# A nanobody against a Rieske protein from an Omnitrophica bacterium

The binder covered a surface made mostly of beta strands on the Rieske (2Fe-2S) protein of an Omnitrophica bacterium, where exposed backbone and hydrophobic side chains lay among charged residues. All structures and outcomes here were computed, with changes in binding judged from how a model rated each variant's predicted interface, and nothing was measured.

Target sequence: MPEYIPVFDVQDLPEEGLKALEVNGRAILIGRVNHQLVAFLDRCPHAAKPLKIGKLRGTELKCAWHGWTFDVLTGKSVPDHPAFRLTQYPVKIEGSKVLIIPPEPPQTSSL

Starting nanobody: QVQLQESGGGLVQPGGSLRLSCAASGTIVSKNLMGWYRQAPGKERELVASINSEGIRVYAESVEGRFTISRDNVKNTLYLQMNSLKPEDTAMYYCRDLDTDSWGQGTQVTVSS

This is the structural model for those sequences.
Amino acid sequence: MPEYIPVFDVQDLPEEGLKALEVNGRAILIGRVNHQLVAFLDRCPHAAKPLKIGKLRGTELKCAWHGWTFDVLTGKSVPDHPAFRLTQYPVKIEGSKVLIIPPEPPQTSSL
Amino acid sequence: QVQLQESGGGLVQPGGSLRLSCAASGTIVSKNLMGWYRQAPGKERELVASINSEGIRVYAESVEGRFTISRDNVKNTLYLQMNSLKPEDTAMYYCRDLDTDSWGQGTQVTVSS
């Protein structure tokens, strides 16, 4: 029964683009791309390195480490390799608040 | 009528620590989405940290691992512990109740070598 939680004001996000935040102990990129909300783990699924220093062009985020590209709306690599997709989080706006189903906190034992 | 009063700012050397406090009245800090914001000269005000009623914390990437948001429900007070301070942390810091859109007047933090 995961629940959406309010985390910050809609005005705290850029009108277009991604913002790096730590949410519940996890590094997350969150923002608006093509007027759609996205939230995903700040971790390249191929290189296991941060995505925040990559280049976003349209909907495609290029990882700075090995140049792999991901569509941030769908989470898919380009070209699609199903084993290498972004870990996405549900996100929405209610009133003036941004809500997310938060990532599970970092675990030393189970996840 | 929510009132938020920040304190704890000051002048500190790089690497130092400060703890900011935000005493609240007319609202219940443990029930609302509360946040710390900062504004440096020539920059837009930015979210530093937030904490919601369930204790879920959010931090700006620039302060991750150095700052800790917390609260004291008995004193109805929000805190920001700031460690390993850098000159880039120099700003006016504001307490905000995001549910009521209420702001404090701010407390100045200056980190200088």
């Amino acid at each position: 029964m995961p629940e959406y939680i309010p985390v910050f004001d809609v005005q705290d996000l850029p009108e277009e683009g991604l913002k790096a935040l730590e949410v519940n102990g996890r590094a997350i990129l969150i923002g608006r791309v093509n007027h759609q909300l996205v939230a995903f783990l700040d971790r390249c699924p191929h290189a296991a390195k941060p995505l925040k220093i990559g280049k976003l062009r349209g909907t495609e985020l290029k990882c700075a480490w090995h140049g792999w590209t991901f569509d941030v709306l769908t989470g898919k690599s380009v070209p699609d390799h199903p084993a290498f997709r972004l870990t996405q989080y549900p996100v929405k706006i209610e009133g003036s608040k941004v809500l997310i189903i938060p990532p599970e906190p970092p675990q030393t034992s189970s996840l | 009528q929510v009132q938020l009063q920040e304190s704890g700012g000051g002048l500190v050397q790089p690497g130092g620590s400060l703890r900011l406090s935000c005493a609240a009245s007319g609202t219940i800090v443990s029930k609302n989405l509360m946040g710390w914001y900062r504004q440096a000269p020539g920059k837009e005000r930015e979210l530093v940290a937030s904490i919601n009623s369930e204790g879920i914390r959010v931090y700006a990437e620039s302060v991750e691992g150095r700052f800790t948001i917390s609260r004291d429900n008995v004193k109805n007070t929000l805190y920001l512990q700031m460690n390993s301070l850098k000159p880039e942390d120099t700003a006016m810091y504001y307490c905000r109740d995001l549910d009521t859109d209420s702001w404090g007047q701010g407390t100045q933090v200056t980190v200088s070598s």

Residues are numbered sequentially along each chain, without an antibody numbering scheme. At the start, the binder's CDR2 ran along target I5 to V7 and L21 to N24, CDR1 touched target P6, V7 and K97, and CDR3 lay against target F8 and D9. Framework residues reached target D12 and K52, among others. Each step mutated the best binder so far, called the parent sequence, and was compared with it.

Step 1. Changing L to W at position 33, in CDR1, gave a much poorer predicted binder. The leucine had packed against target P6, V7 and K97, whereas the variant could not be placed confidently on the target. The large, rigid indole probably did not fit that space.

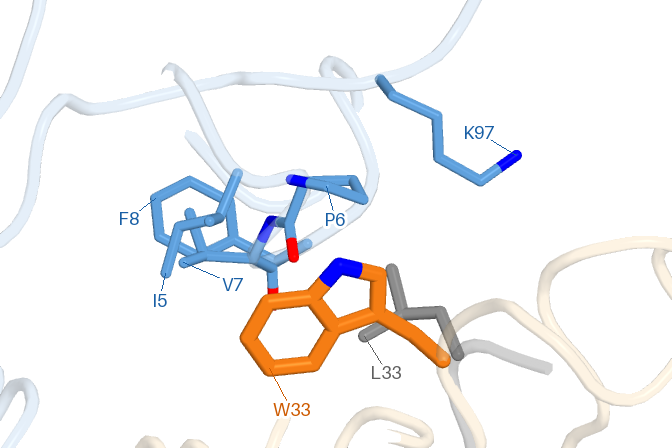
L to W at position 33, laid onto the parent's pose near target P6, V7 and K97, with the old side chain gray, the new one orange and target residues blue. Dashes in these pictures mark polar contacts in a single prediction; the description keeps to bonds found in a majority of the models.

Step 2. Three mutations came together: L to I at position 33, E to K at position 54 and D to N at position 101. The result was a better predicted binder and became the parent sequence. Binder I33 still touched target P6 and K97 but lost V7. In CDR2, E54 had sat near the like charge of target E3, while K54 formed a salt bridge with it and packed on target I5. CDR3 position 101 had no lasting contact either way. The charge reversal was a plausible cause, though it was not tested alone.

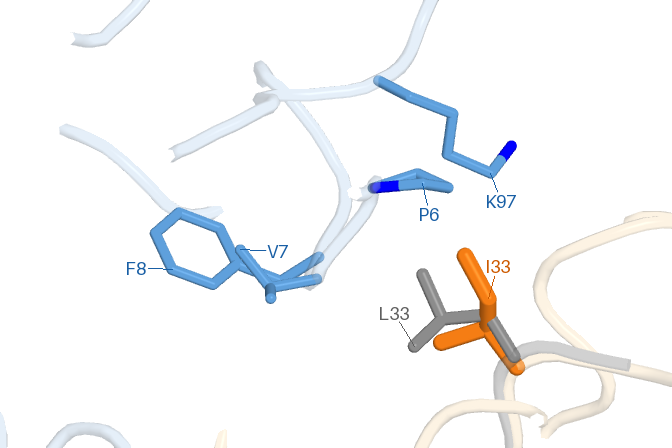
L to I at position 33, beside target P6, V7, F8 and K97.

Step 3. With N to D at position 52, R to I at position 96 and L to F at position 98, the design was a far poorer predicted binder. Binder N52 had hydrogen-bonded to the backbone of target P6. In CDR3, R96 had paired with target D9, and L98 had packed on target F8 and D9 and made a backbone hydrogen bond to K97. No reliable pose remained, and any of the mutations could have been responsible.

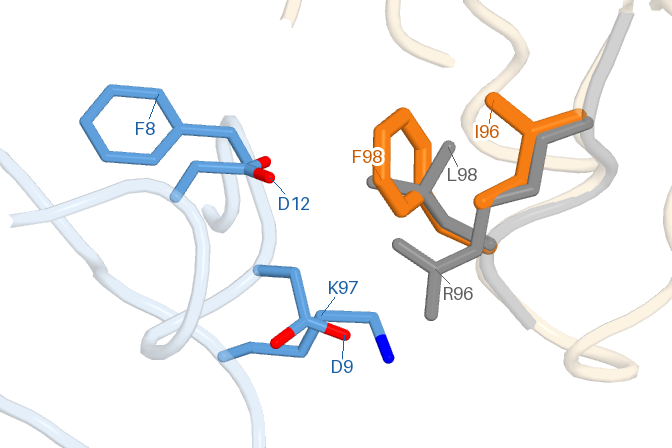
L to F at position 98 and R to I at position 96, overlaid on the parent's pose near target F8, D9, D12 and K97.

Step 4. S to H at position 50 and L to P at position 98 made a much poorer predicted binder. The small CDR2 serine had hydrogen-bonded to the backbone of target V7, and the variant's placement was uncertain. Histidine may have crowded that strand, or proline may have distorted CDR3 where it met target F8 and D9.

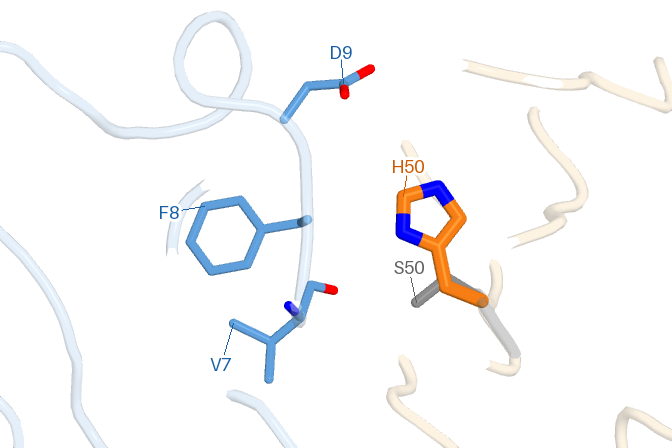
S to H at position 50, with target V7, F8 and D9.

Step 5. The pair S to R at position 50 and D to P at position 99 yielded a far poorer predicted binder. It had no dependable pose. Arginine was probably too long to replace the serine's bond to target V7, but proline could also have bent CDR3, where D99 had only grazed target K97.

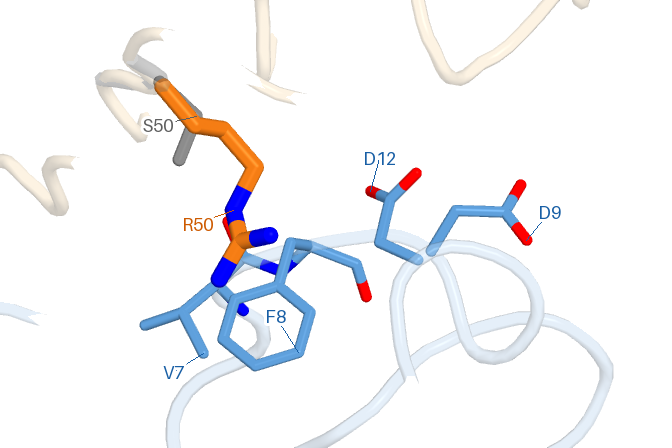
S to R at position 50, superimposed on the parent's pose near target V7, F8, D9 and D12.

Step 6. On its own, I to F at position 33 produced a much poorer predicted binder. The isoleucine's packing on target P6 and K97 gave way to an uncertain pose. Together with step 1, this suggested that the site had room for an aliphatic side chain but not an aromatic ring.

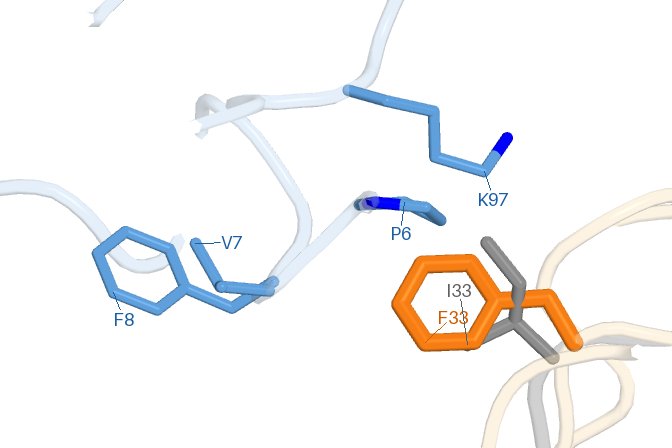
I to F at position 33, next to target P6, V7, F8 and K97.

Step 7. After D to Y at position 99, the nanobody was a far poorer predicted binder. The model found no convincing placement, although the aspartate had hardly touched target K97. So slight a contact did not explain the loss; the ring may have disturbed CDR3.

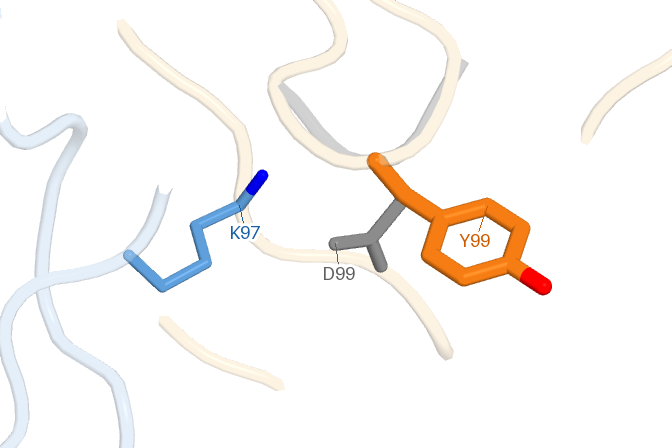
D to Y at position 99, laid onto the parent's pose beside target K97.

Step 8. Combining R to Y at position 57 with R to N at position 96 gave a much poorer predicted binder. Binder R57, in CDR2, had bonded to target N24 backbone to backbone, which tyrosine could in principle also do. Asparagine could not replace the salt bridge from R96 to target D9, making that the likelier, though unproven, reason that no trustworthy pose emerged.

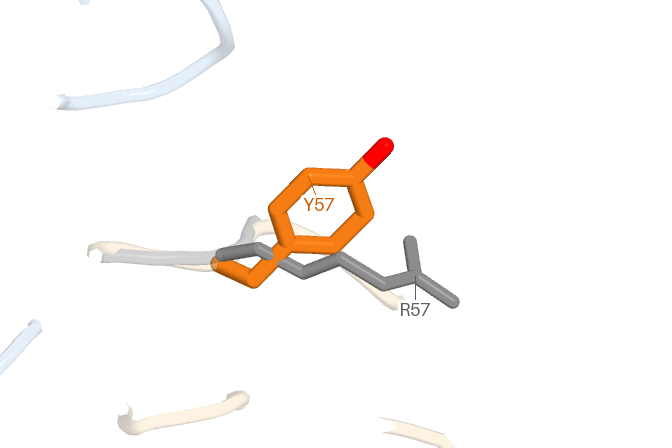
R to Y at position 57, overlaid on the parent's pose, with no target residue near enough to draw.

Step 9. N to D at position 52, this time alone, made a far poorer predicted binder. The asparagine had hydrogen-bonded to the backbone of target P6, and the variant lacked a confident pose. Aspartate has nearly the same shape but cannot donate a hydrogen bond to a carbonyl, which probably mattered here. This mutation could by itself have accounted for step 3.

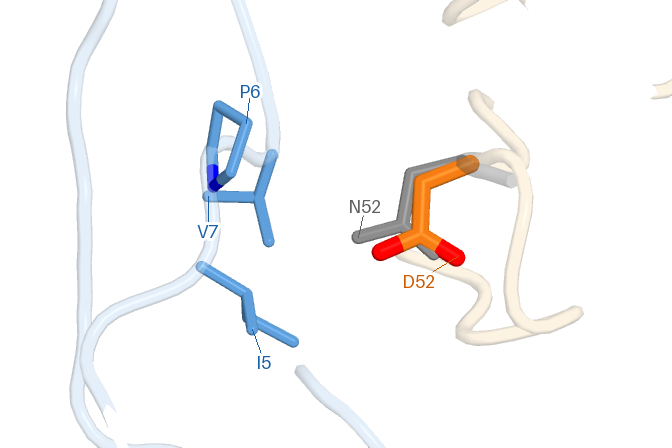
N to D at position 52, set on the parent's pose near target I5, P6 and V7.

Step 10. D to Q at position 99 made a better predicted binder, which became the parent sequence. The aspartate's marginal contact with target K97 disappeared and glutamine formed no steady one, so contacts did not explain the gain. Tyrosine had removed the same charge in step 7, so a flexible, polar side chain may also have mattered.

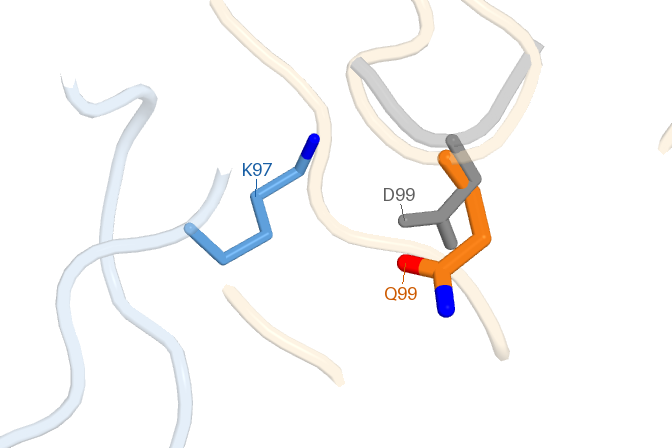
D to Q at position 99, near target K97.

Step 11. The variant with Y to F at position 59, in CDR2, was a poorer predicted binder. Both residues packed on target E22 and shared a backbone hydrogen bond with it. The hydroxyl therefore seemed to help in a way the contacts did not reveal.

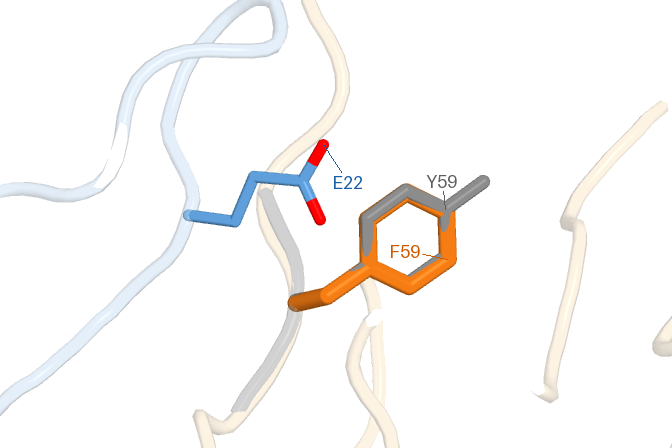
Y to F at position 59, against target E22.

Step 12. I to L at position 33 and G to D at position 55 gave a better predicted binder, and both passed into the parent sequence. The restored leucine packed on target P6, V7 and F8, where isoleucine had touched P6 and K97. CDR2 position 55 had no steady contact before or after, and binder E61 lost its backbone hydrogen bond to target A20. A closer fit to the hydrophobic strand may have helped, but the mutations were not tested separately.

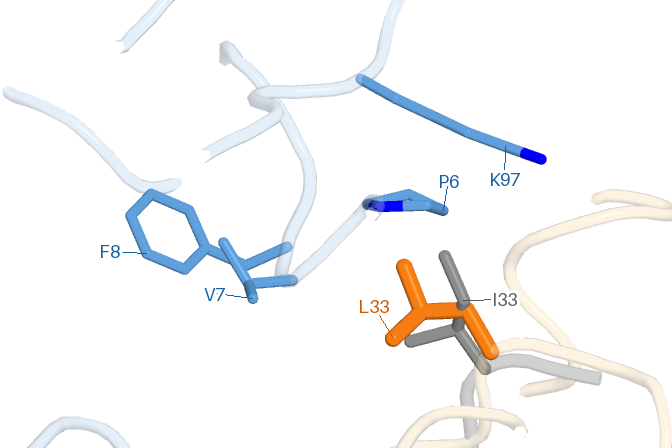
I to L at position 33, with target P6, V7, F8 and K97.

Step 13. L to I at position 98 left an about equally good predicted binder, and the parent sequence was kept. Leucine had packed on target F8 and D9, while isoleucine only brushed D9. Meanwhile binder K54 regained its salt bridge to target E3, which had lapsed in the parent, perhaps offsetting the lost packing.

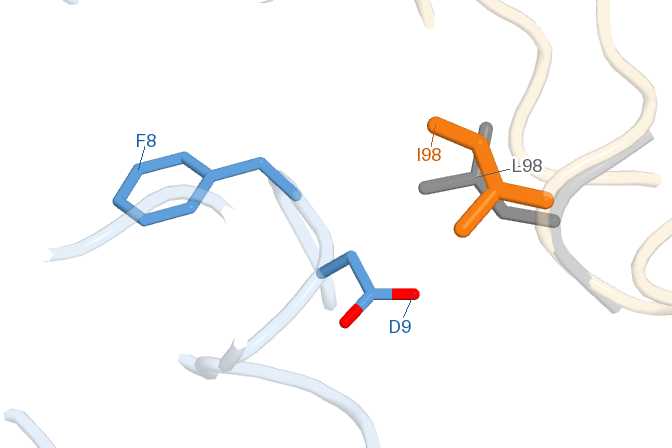
L to I at position 98, beside target F8 and D9.

Step 14. A much poorer predicted binder came from K to I at position 54. The lysine had packed on target I5, yet the more hydrophobic isoleucine left no reliable pose. Since both glutamate and lysine had been accommodated, this position may have needed a long, flexible side chain with a polar tip.

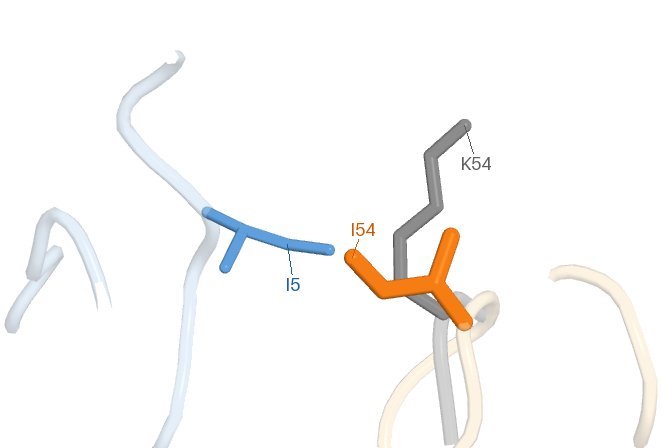
K to I at position 54, laid onto the parent's pose near target I5.

Step 15. K to Y at position 54 with I to Q at position 56 gave a far poorer predicted binder. These CDR2 residues had packed on target I5 and on target N24 and P102, respectively, and the variant could not be positioned with confidence. Either losing the lysine or making position 56 polar might have been enough.

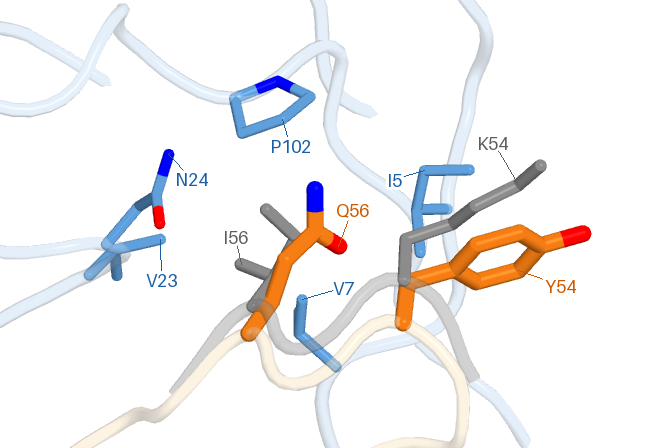
I to Q at position 56 and K to Y at position 54, among target I5, V7, V23, N24 and P102.

Step 16. Mutating V to K at position 58 and L to W at position 98 resulted in a much poorer predicted binder. The CDR2 valine had nestled among target V7, F8, L21 and V23, an unfavorable setting for a charge. Tryptophan may also have crowded target F8 and D9, so the absence of a credible pose could not be assigned to either mutation.

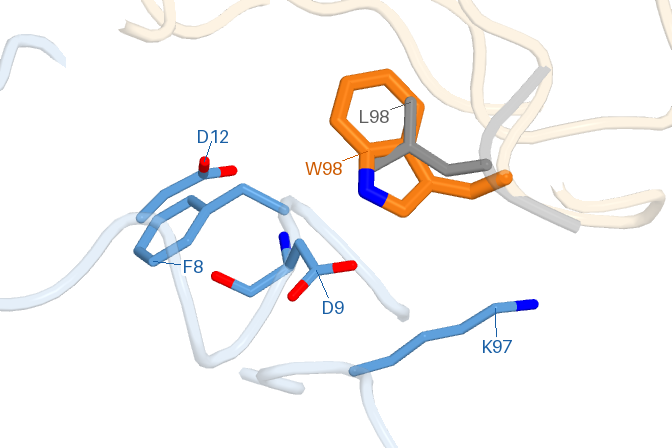
L to W at position 98, overlaid on the parent's pose near target F8, D9, D12 and K97.

Step 17. With L to Y at position 33 and V to Y at position 58, the design was a far poorer predicted binder. It moved to another site, where binder Y33 packed on target H81 and F84, and Y58 on target P82. The rings were presumably too bulky for the original patch around target V7 and F8.

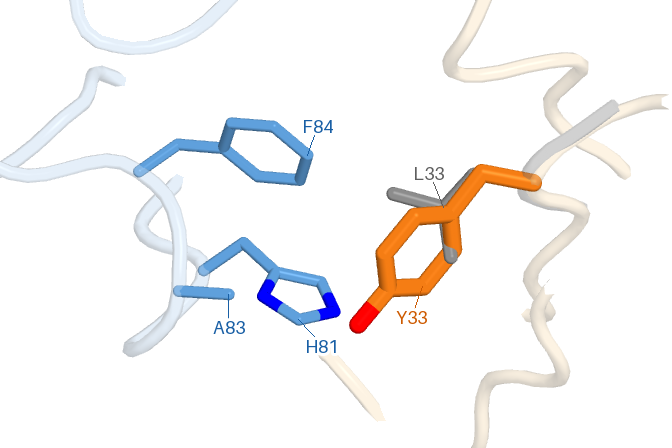
L to Y at position 33, with the old binder laid onto the new pose near target H81, A83 and F84.

The best design came from step 12 and was a much better predicted binder than the starting nanobody, with a confidently modelled interface. It carried K54, D55, Q99 and N101, with position 33 back at leucine.

Final nanobody: QVQLQESGGGLVQPGGSLRLSCAASGTIVSKNLMGWYRQAPGKERELVASINSKDIRVYAESVEGRFTISRDNVKNTLYLQMNSLKPEDTAMYYCRDLQTNSWGQGTQVTVSS

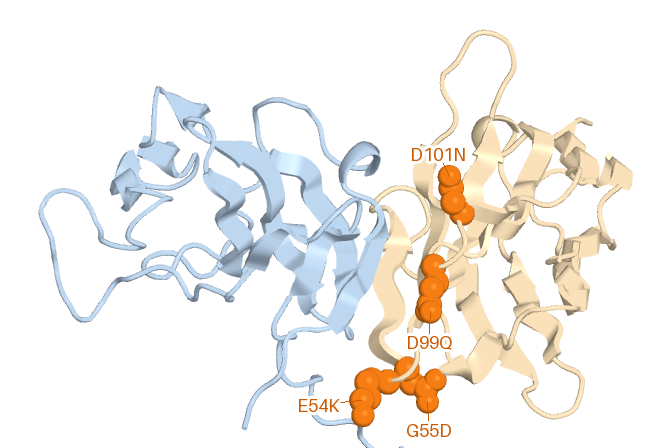
The final complex, with the target pale blue, the binder pale orange and side chains that differ from the start as orange spheres.

The predictions favored compact aliphatic side chains on the target's hydrophobic strands: binder L33 on P6, V7 and F8, and binder V58 among V7, F8, L21 and V23. Leucine or isoleucine served at position 98. Small, neutral hydrogen-bonding residues, binder S50 and N52, suited the backbone of target V7 and P6, with direct evidence only for N52. Binder R57 and Y59 added backbone bonds to target N24 and E22, and tyrosine was preferred to phenylalanine at position 59.

Around this core, the predictions favored lysine at position 54, near target I5 and E3, and glutamine at position 99. The best design also retained binder R96 against target D9, binder E61 against target K52 and binder Y37 against target D12, although none was tested alone. They argued against aromatics at position 33, aspartate at 52, isoleucine at 54 and tyrosine at 99. Bulky residues at 50, 58 or 98, a charge at 58 and proline in CDR3 also fared badly, but only alongside other mutations.